# Side-chain swaps in a minibinder against a cyclophilin-like domain

The site poses a mixed chemical problem. Aromatic rings and prolines, which favour burial, lie among acidic and hydroxyl side chains that need water or a polar partner. The target is a cyclophilin-like domain-containing protein from Slackia isoflavoniconvertens, and the binder is a three-helix, 64-residue miniprotein.

Target sequence: MVVKCNGVEVVYALNDNAAAKGLVAQLPLELEVQPFSSNEITVYPPSKLDVSDSQLAGSGGRGVLAHYEPWGDVVFFHDDFEGNSSLFELGVAESGVGGIEGMRGTATLEAL

Starting binder: DEAEEELRRMYESLKQKFRELRNRDITQEDIRELFREIREFRELFEEQFGEDPDSLFSKLIRSI

Backbone model:
């Protein structure tokens, strides 16, 4: 999955679970990014993701792509984070991780 | 005091909005409105308690 936002490009390798497939099934998307906290950029896809076969993200670092089920957002982590019982891993960045923190406005999400 | 009561009302309003959004598909307009309210809450929170590491505010909001 390629994310493009204000001149930033991030390439993610997605997992093979129902949540990741459900996200891909909604692509292409144009979503407004919402910075949240000091370590994440968030977007809100319109349809819910199925986490029934997902793994928890656990604690990790920048470049993790996650889903916070209670809010329904997809999270682009750009610094260290603590896992929780509702945070599920969708994939990891293969390139462009250093640009995540600067993403603002509208992001395009596209299948490779 | 009055500021603390306003913070509690705004927190409860945010909780209600998240509950409503869990029951339907999300529009980008829904998210713009939600994050406008989150920013207003953050501004009052920082005015009342001083500038805070994102961890306290973020934990409070993520607990919704």
């Amino acid at each position: 999955m390629v994310v493009k936002c204000n001149g930033v490009e991030v390439v993610y390798a997605l997992n093979d679970n129902a949540a990741a497939k459900g996200l891909v099934a909604q692509l292409p998307l144009e979503l407004e990014v919402q910075p949240f906290s000091s370590n994440e950029i968030t977007v809100y896809p319109p349809s819910k993701l199925d986490v029934s076969d997902s793994q928890l993200a656990g604690s990790g670092g920048r470049g993790v792509l996650a889903h916070y089920e209670p809010w329904g957002d997809v999270v682009f982590f750009h610094d260290d984070f603590e896992g929780n019982s509702s945070l599920f891993e969708l994939g990891v960045a293969e390139s462009g991780v250093g640009g995540i923190e600067g993403m603002r406005g509208t992001a395009t999400l596209e299948a490779l | 005091d009055e500021a603390e009561e306003e913070l509690r009302r705004m927190y409860e309003s945010l909780k209600q909005k998240f509950r409503e959004l869990r029951n339907r598909d999300i529009t980008q307009e829904d998210i713009r409105e939600l994050f406008r309210e989150i920013r207003e809450f953050r501004e009052l929170f920082e005015e009342q308690f001083g500038e805070d590491p994102d961890s306290l505010f973020s934990k409070l909001i993520r607990s919704i």

All structures and changes in binding are computational predictions, unconfirmed by measurement. Each trial modifies the current lead, the best design so far, and its swaps are carried forward only if they improve on it.

## Trial 1. Binder position 31

Glutamate in place of Ile31 sharply lowers predicted affinity. Ile31, in helix 2, rests against target Gln34 and Tyr44, whereas the variant has no reliable bound model. A carboxylate here probably loses its water without finding a compensating charge.

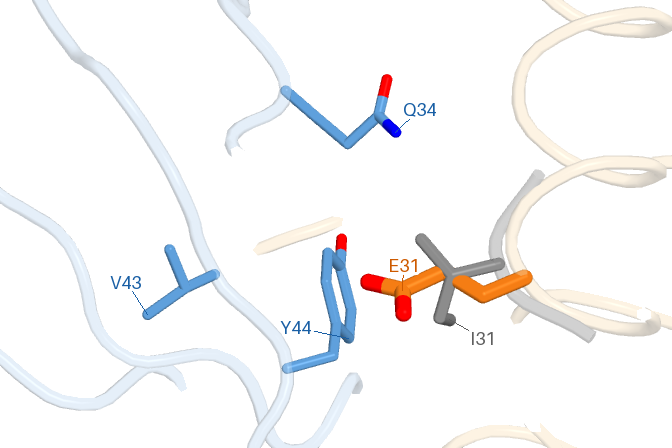
Glutamate (orange) in place of Ile31 (gray), overlaid on the earlier pose, with target Gln34, Val43 and Tyr44 (blue). The close-ups each come from a single predicted structure, whose polar contacts are dashed; a bond that most other predictions lack is treated as absent in the text.

## Trial 2. Binder positions 26 and 61

With valine in place of Ile26 and tryptophan in place of Ile61, the binder is predicted to bind about as well as before. Loop residue 26 loses its contact with target Tyr44 and its backbone hydrogen bond to Pro46. In helix 3, Trp61 meets target Phe36 and Trp71, as isoleucine does. Binder Phe35 and Arg42 gain contacts with target Phe36, so gains may offset losses.

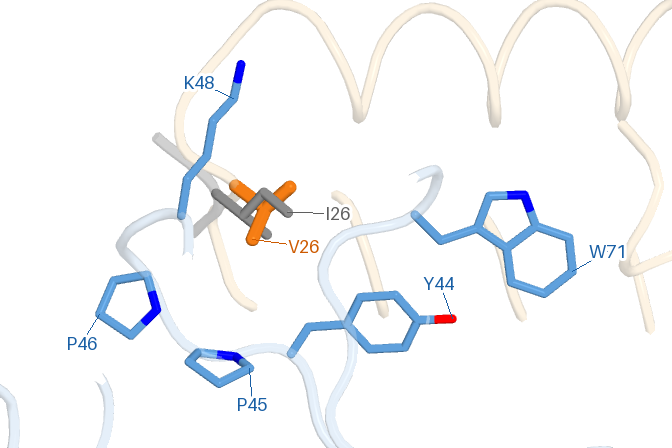
Valine in place of Ile26, with target Tyr44, Pro45, Pro46, Lys48 and Trp71.

## Trial 3. Binder position 35

Leucine in place of Phe35 greatly reduces predicted binding. The helix 2 ring lies against target Gln34 and Tyr44, and without it the binder cannot be placed with confidence. Leucine is also nonpolar, which suggests that the ring's size and flat shape matter.

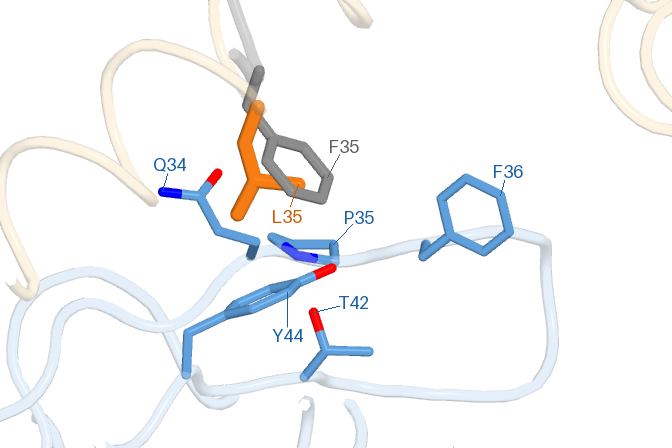
Leucine in place of Phe35, overlaid on the earlier pose, with target Gln34, Phe36 and Tyr44.

## Trial 4. Binder position 58

With glycine in place of Ser58, the modelled interaction is essentially unaffected. This helix 3 serine touches target Phe36 and hydrogen-bonds to Ser37, while glycine only grazes Phe36. The hydroxyl appears dispensable, although a new salt bridge from binder Lys59 to target Glu82 may compensate.

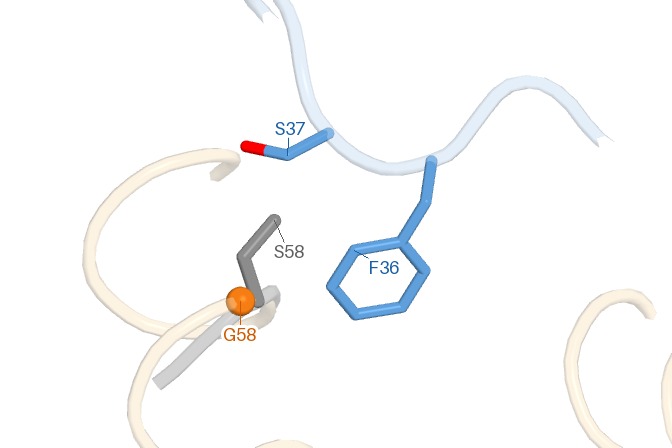
Glycine in place of Ser58, with target Phe36 and Ser37.

## Trial 5. Binder positions 18 and 62

Tryptophan in place of Phe18, together with glutamine in place of Arg62, lowers predicted affinity steeply. No dependable pose emerges. In the current lead, Phe18 of helix 1 contacts target Trp71. Arg62 of helix 3 lies against target Phe36, Tyr68 and Trp71 and forms salt bridges with Glu40 and Asp73. Neutral glutamine cannot form those bridges, but the larger ring at 18 may share the blame.

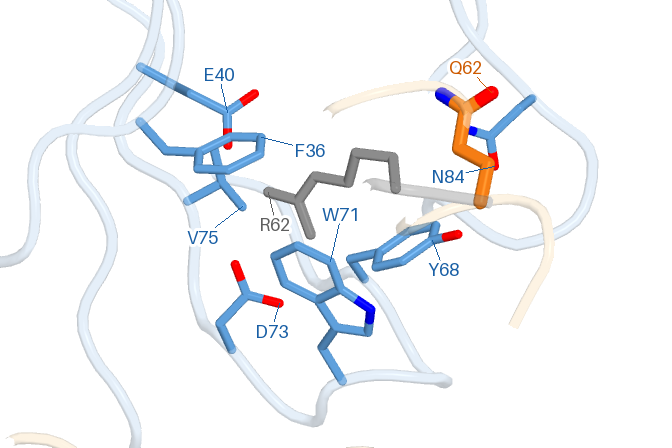
Glutamine in place of Arg62, overlaid on the earlier pose, with target Glu40, Tyr68, Trp71 and Asp73.

## Trial 6. Binder positions 25 and 62

Glutamate in place of Asp25 and leucine in place of Arg62 are expected to leave the binder far less able to bind. The bound arrangement is again uncertain. The loop swap lengthens an acid that touches target Pro46, while leucine offers nothing to target Glu40 and Asp73. Loss of arginine, shared with trial 5, is the likelier cause, though neither trial isolates it.

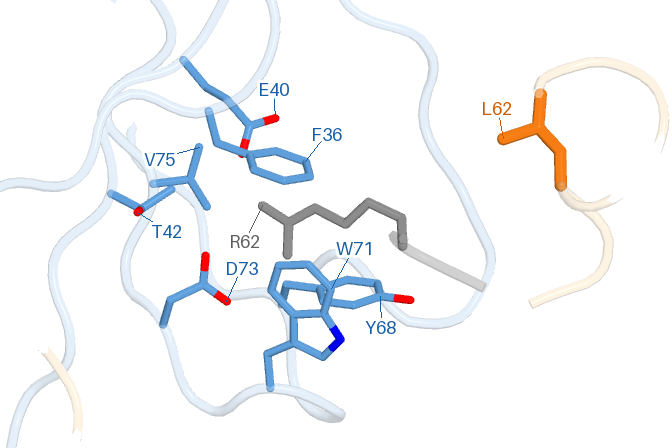
Leucine in place of Arg62, overlaid on the earlier pose, with target Phe36, Glu40, Tyr68 and Asp73.

## Trial 7. Binder positions 18 and 25

Leucine in place of Phe18, with proline in place of Asp25, boosts predicted binding. Leu18 keeps the contact with target Trp71, while Pro25 only brushes Pro46. Binder Ile38 now reaches target Trp71, and binder Lys59 pairs with target Glu82. A smaller residue at 18 may let the helices settle closer, and proline may stiffen the loop, but their contributions cannot be separated. Both enter the current lead.

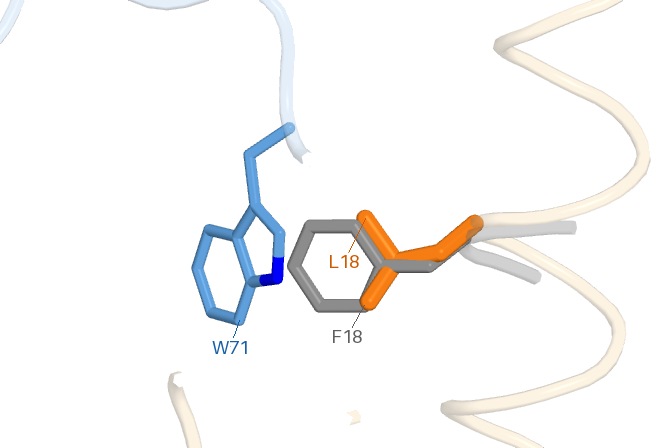
Leucine in place of Phe18, with target Trp71.

## Trial 8. Binder positions 22 and 35

With methionine in place of Arg22 and tyrosine in place of Phe35, the modelled interaction is strongly disfavoured. The variant yields no trustworthy pose. In the current lead, Arg22 of helix 1 hydrogen-bonds to the backbone of target Pro70, and Phe35 sits against target Gln34, Phe36 and Tyr44. Methionine lacks arginine's side-chain donors, and tyrosine may bury an unpartnered hydroxyl. Either could be responsible.

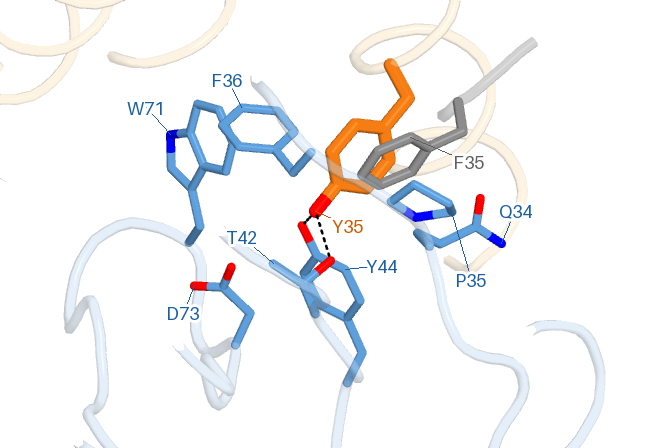
Tyrosine in place of Phe35, with target Gln34, Phe36, Thr42 and Tyr44.

## Trial 9. Binder position 57

Tryptophan in place of Phe57 raises predicted affinity. The helix 3 phenylalanine has no consistent target contact, whereas the larger indole reaches target Phe36. Binder Ser55 and Ser58 also settle against target Ser37, although the Lys59 salt bridge disappears. Closer seating of helix 3 plausibly explains the gain, and Trp57 is retained.

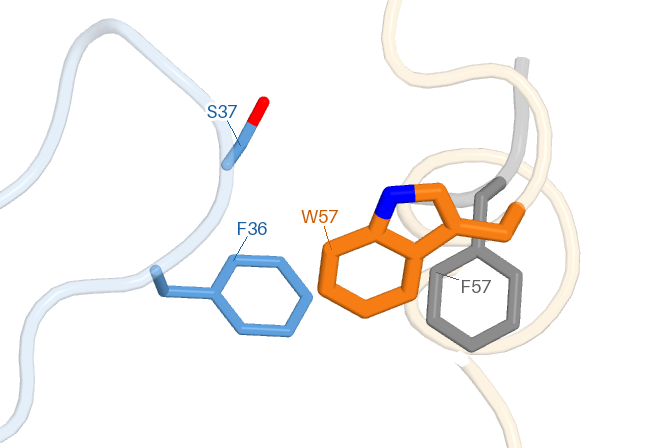
Tryptophan in place of Phe57, with target Phe36 and Ser37.

## Trial 10. Binder position 58

Arginine in place of Ser58 is predicted to leave the binder much less able to bind. It still touches target Phe36 and Ser37, but hydrogen-bonds to the Phe36 backbone instead of Ser37. Binder Ser55 and Trp57 lose their target contacts, suggesting that the long side chain crowds this stretch of helix.

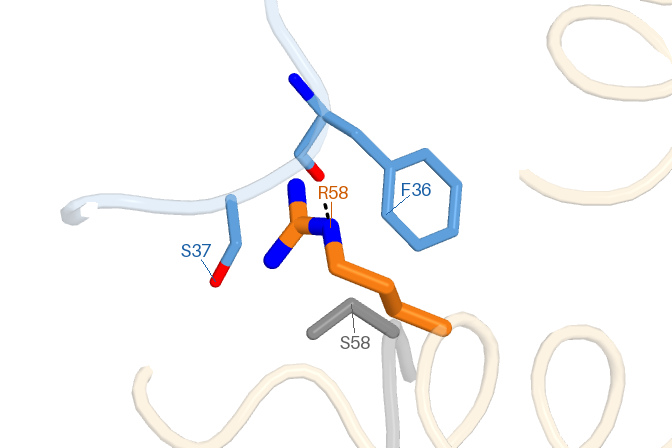
Arginine in place of Ser58, with target Phe36 and Ser37.

## Trial 11. Binder position 58

Tryptophan in place of Ser58 reduces predicted binding. The ring contacts target Phe36 and Ser37 without serine's hydrogen bond, while binder Ser55 parts from Ser37 and binder Ile61 from Phe36. Since glycine is tolerated, bulk is a likelier cause than the missing bond.

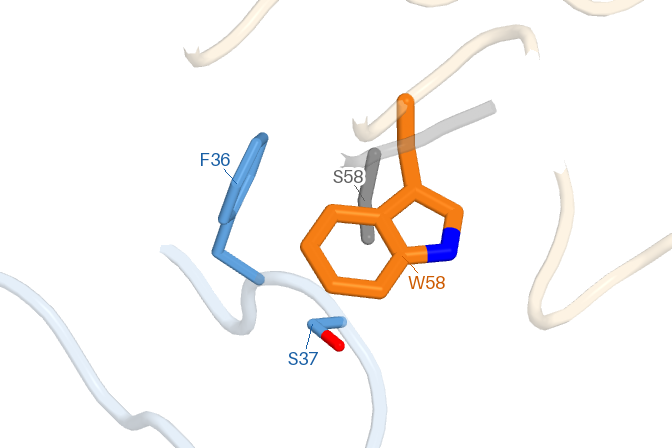
Tryptophan in place of Ser58, with target Phe36 and Ser37.

## Trial 12. Binder positions 21 and 35

With isoleucine in place of Leu21 and methionine in place of Phe35, the computed interaction is heavily disfavoured. Residue 21, in helix 1, loses its backbone hydrogen bond to target Lys48, as does binder Arg24, although Arg22 gains one. Met35 keeps target Gln34 and Tyr44 but misses Phe36. This fits a preference for phenylalanine, but the swap at 21 may also contribute.

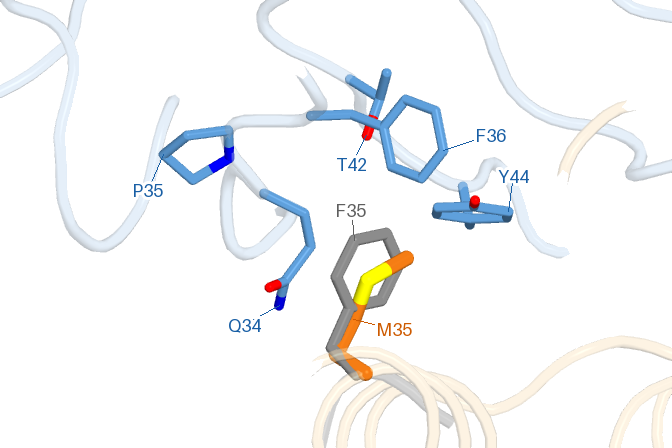
Methionine in place of Phe35, with target Gln34, Phe36 and Tyr44.

## Trial 13. Binder positions 31 and 55

Tyrosine in place of Ile31, combined with glutamine in place of Ser55, markedly lowers predicted affinity. No reliable complex is obtained. In the current lead, Ile31 fits against target Gln34 and Tyr44, and Ser55 of helix 3 touches target Ser37. Tyrosine may be too large or polar for a position that also fares badly with glutamate, though glutamine's share is unknown.

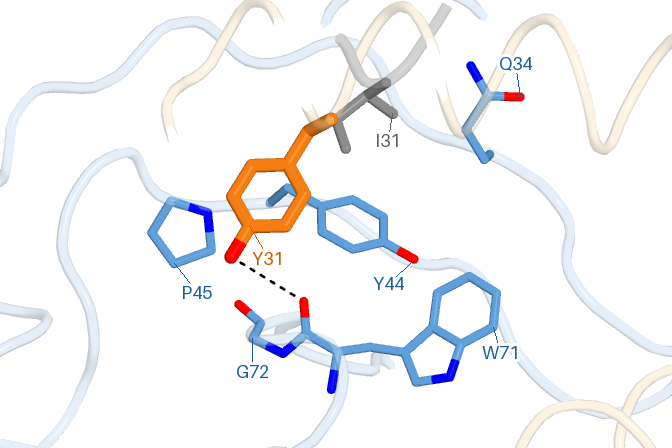
Tyrosine in place of Ile31, with target Gln34, Tyr44, Pro45 and Trp71.

## Trial 14. Binder positions 49 and 55

Tyrosine in place of Phe49 and lysine in place of Ser55 are expected to leave the binder better able to bind. Neither ring at 49, in helix 2, makes a lasting target contact. Residue 55 shifts from target Ser37 to Ser38. A positive charge may suit this acid-rich surface, but neither swap can be credited alone. Both are carried forward.

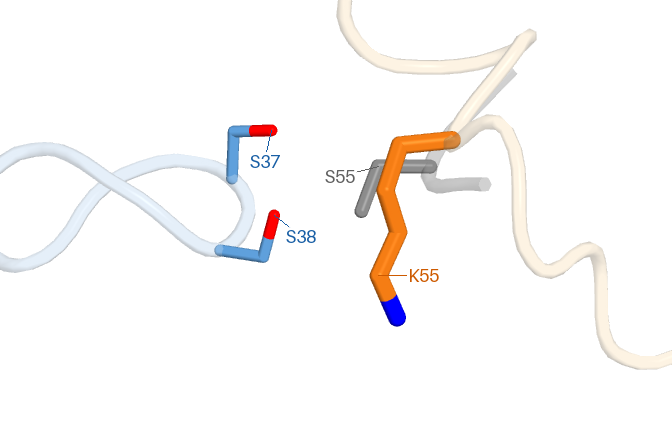
Lysine in place of Ser55, with target Ser37 and Ser38.

## Trial 15. Binder position 52

Alanine in place of Asp52 boosts predicted binding. Neither residue at this loop position holds a target contact, and binder Trp57 loses touch with target Phe36, so the contacts do not explain the gain. Removing a negative charge might ease repulsion from the acidic target. Ala52 joins the current lead.

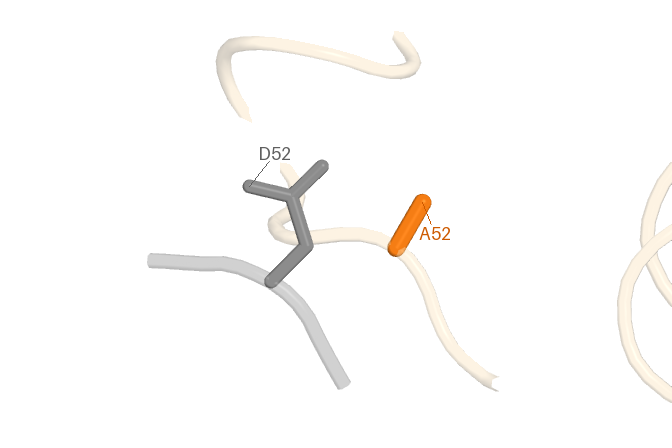
Alanine in place of Asp52, with no target residue close enough to be drawn.

## Trial 16. Binder position 58

With arginine in place of Ser58 in the updated lead, the modelled interaction is disfavoured. Arginine hydrogen-bonds to target Ser37 and Asn39, and binder Lys55 gains a salt bridge with target Glu82. However, binder residues 58 and 35 both lose contact with target Phe36. The added polar bonds apparently do not repay the disturbed packing.

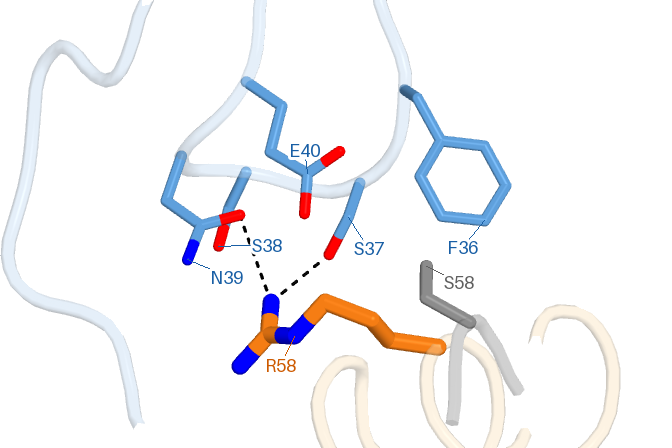
Arginine in place of Ser58, with target Phe36, Ser37, Ser38, Asn39 and Glu40.

## The final design

The best design comes from trial 15 and carries Leu18, Pro25, Tyr49, Ala52, Lys55 and Trp57. It is predicted to bind far better than the starting binder, with a confidently modelled interface.

Final binder: DEAEEELRRMYESLKQKLRELRNRPITQEDIRELFREIREFRELFEEQYGEAPDKLWSKLIRSI

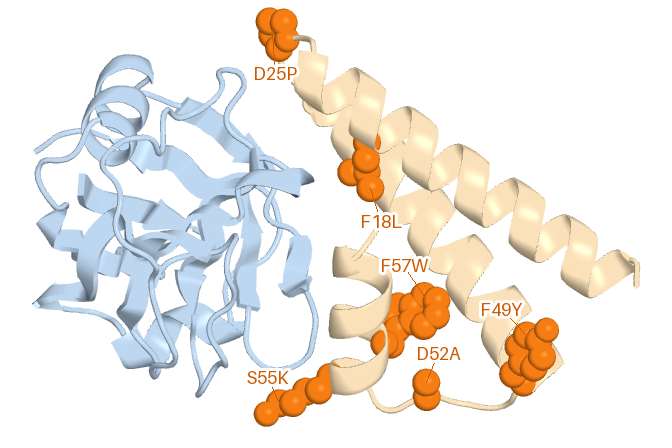
The final complex, with the target in pale blue, the binder in pale orange and the changed side chains as orange spheres.

## What the target wants

The predictions favour nonpolar cover for the target's aromatic residues. Binder Ile31 and Phe35 lie against target Gln34 and Tyr44, with Phe35 also reaching Phe36. Binder Leu18, Ile38 and Ile61 cover target Trp71. Every variant altering 31 or 35 fares far worse, although only glutamate at 31 and leucine at 35 are tested alone.

Around this core, the models pair binder arginines with target acids: Arg62 with Glu40 and Asp73, Arg22 with Glu69, and Arg32 with Glu32. The end of helix 1 and the following loop add backbone hydrogen bonds to target Pro46 and Lys48.

The predictions also favour a small residue at binder position 58, tryptophan over phenylalanine at 57, and alanine over aspartate at 52. They argue against an acid at 31, loss of the ring at 35, bulk at 58 and, on the evidence of paired swaps only, removal of Arg22 or Arg62.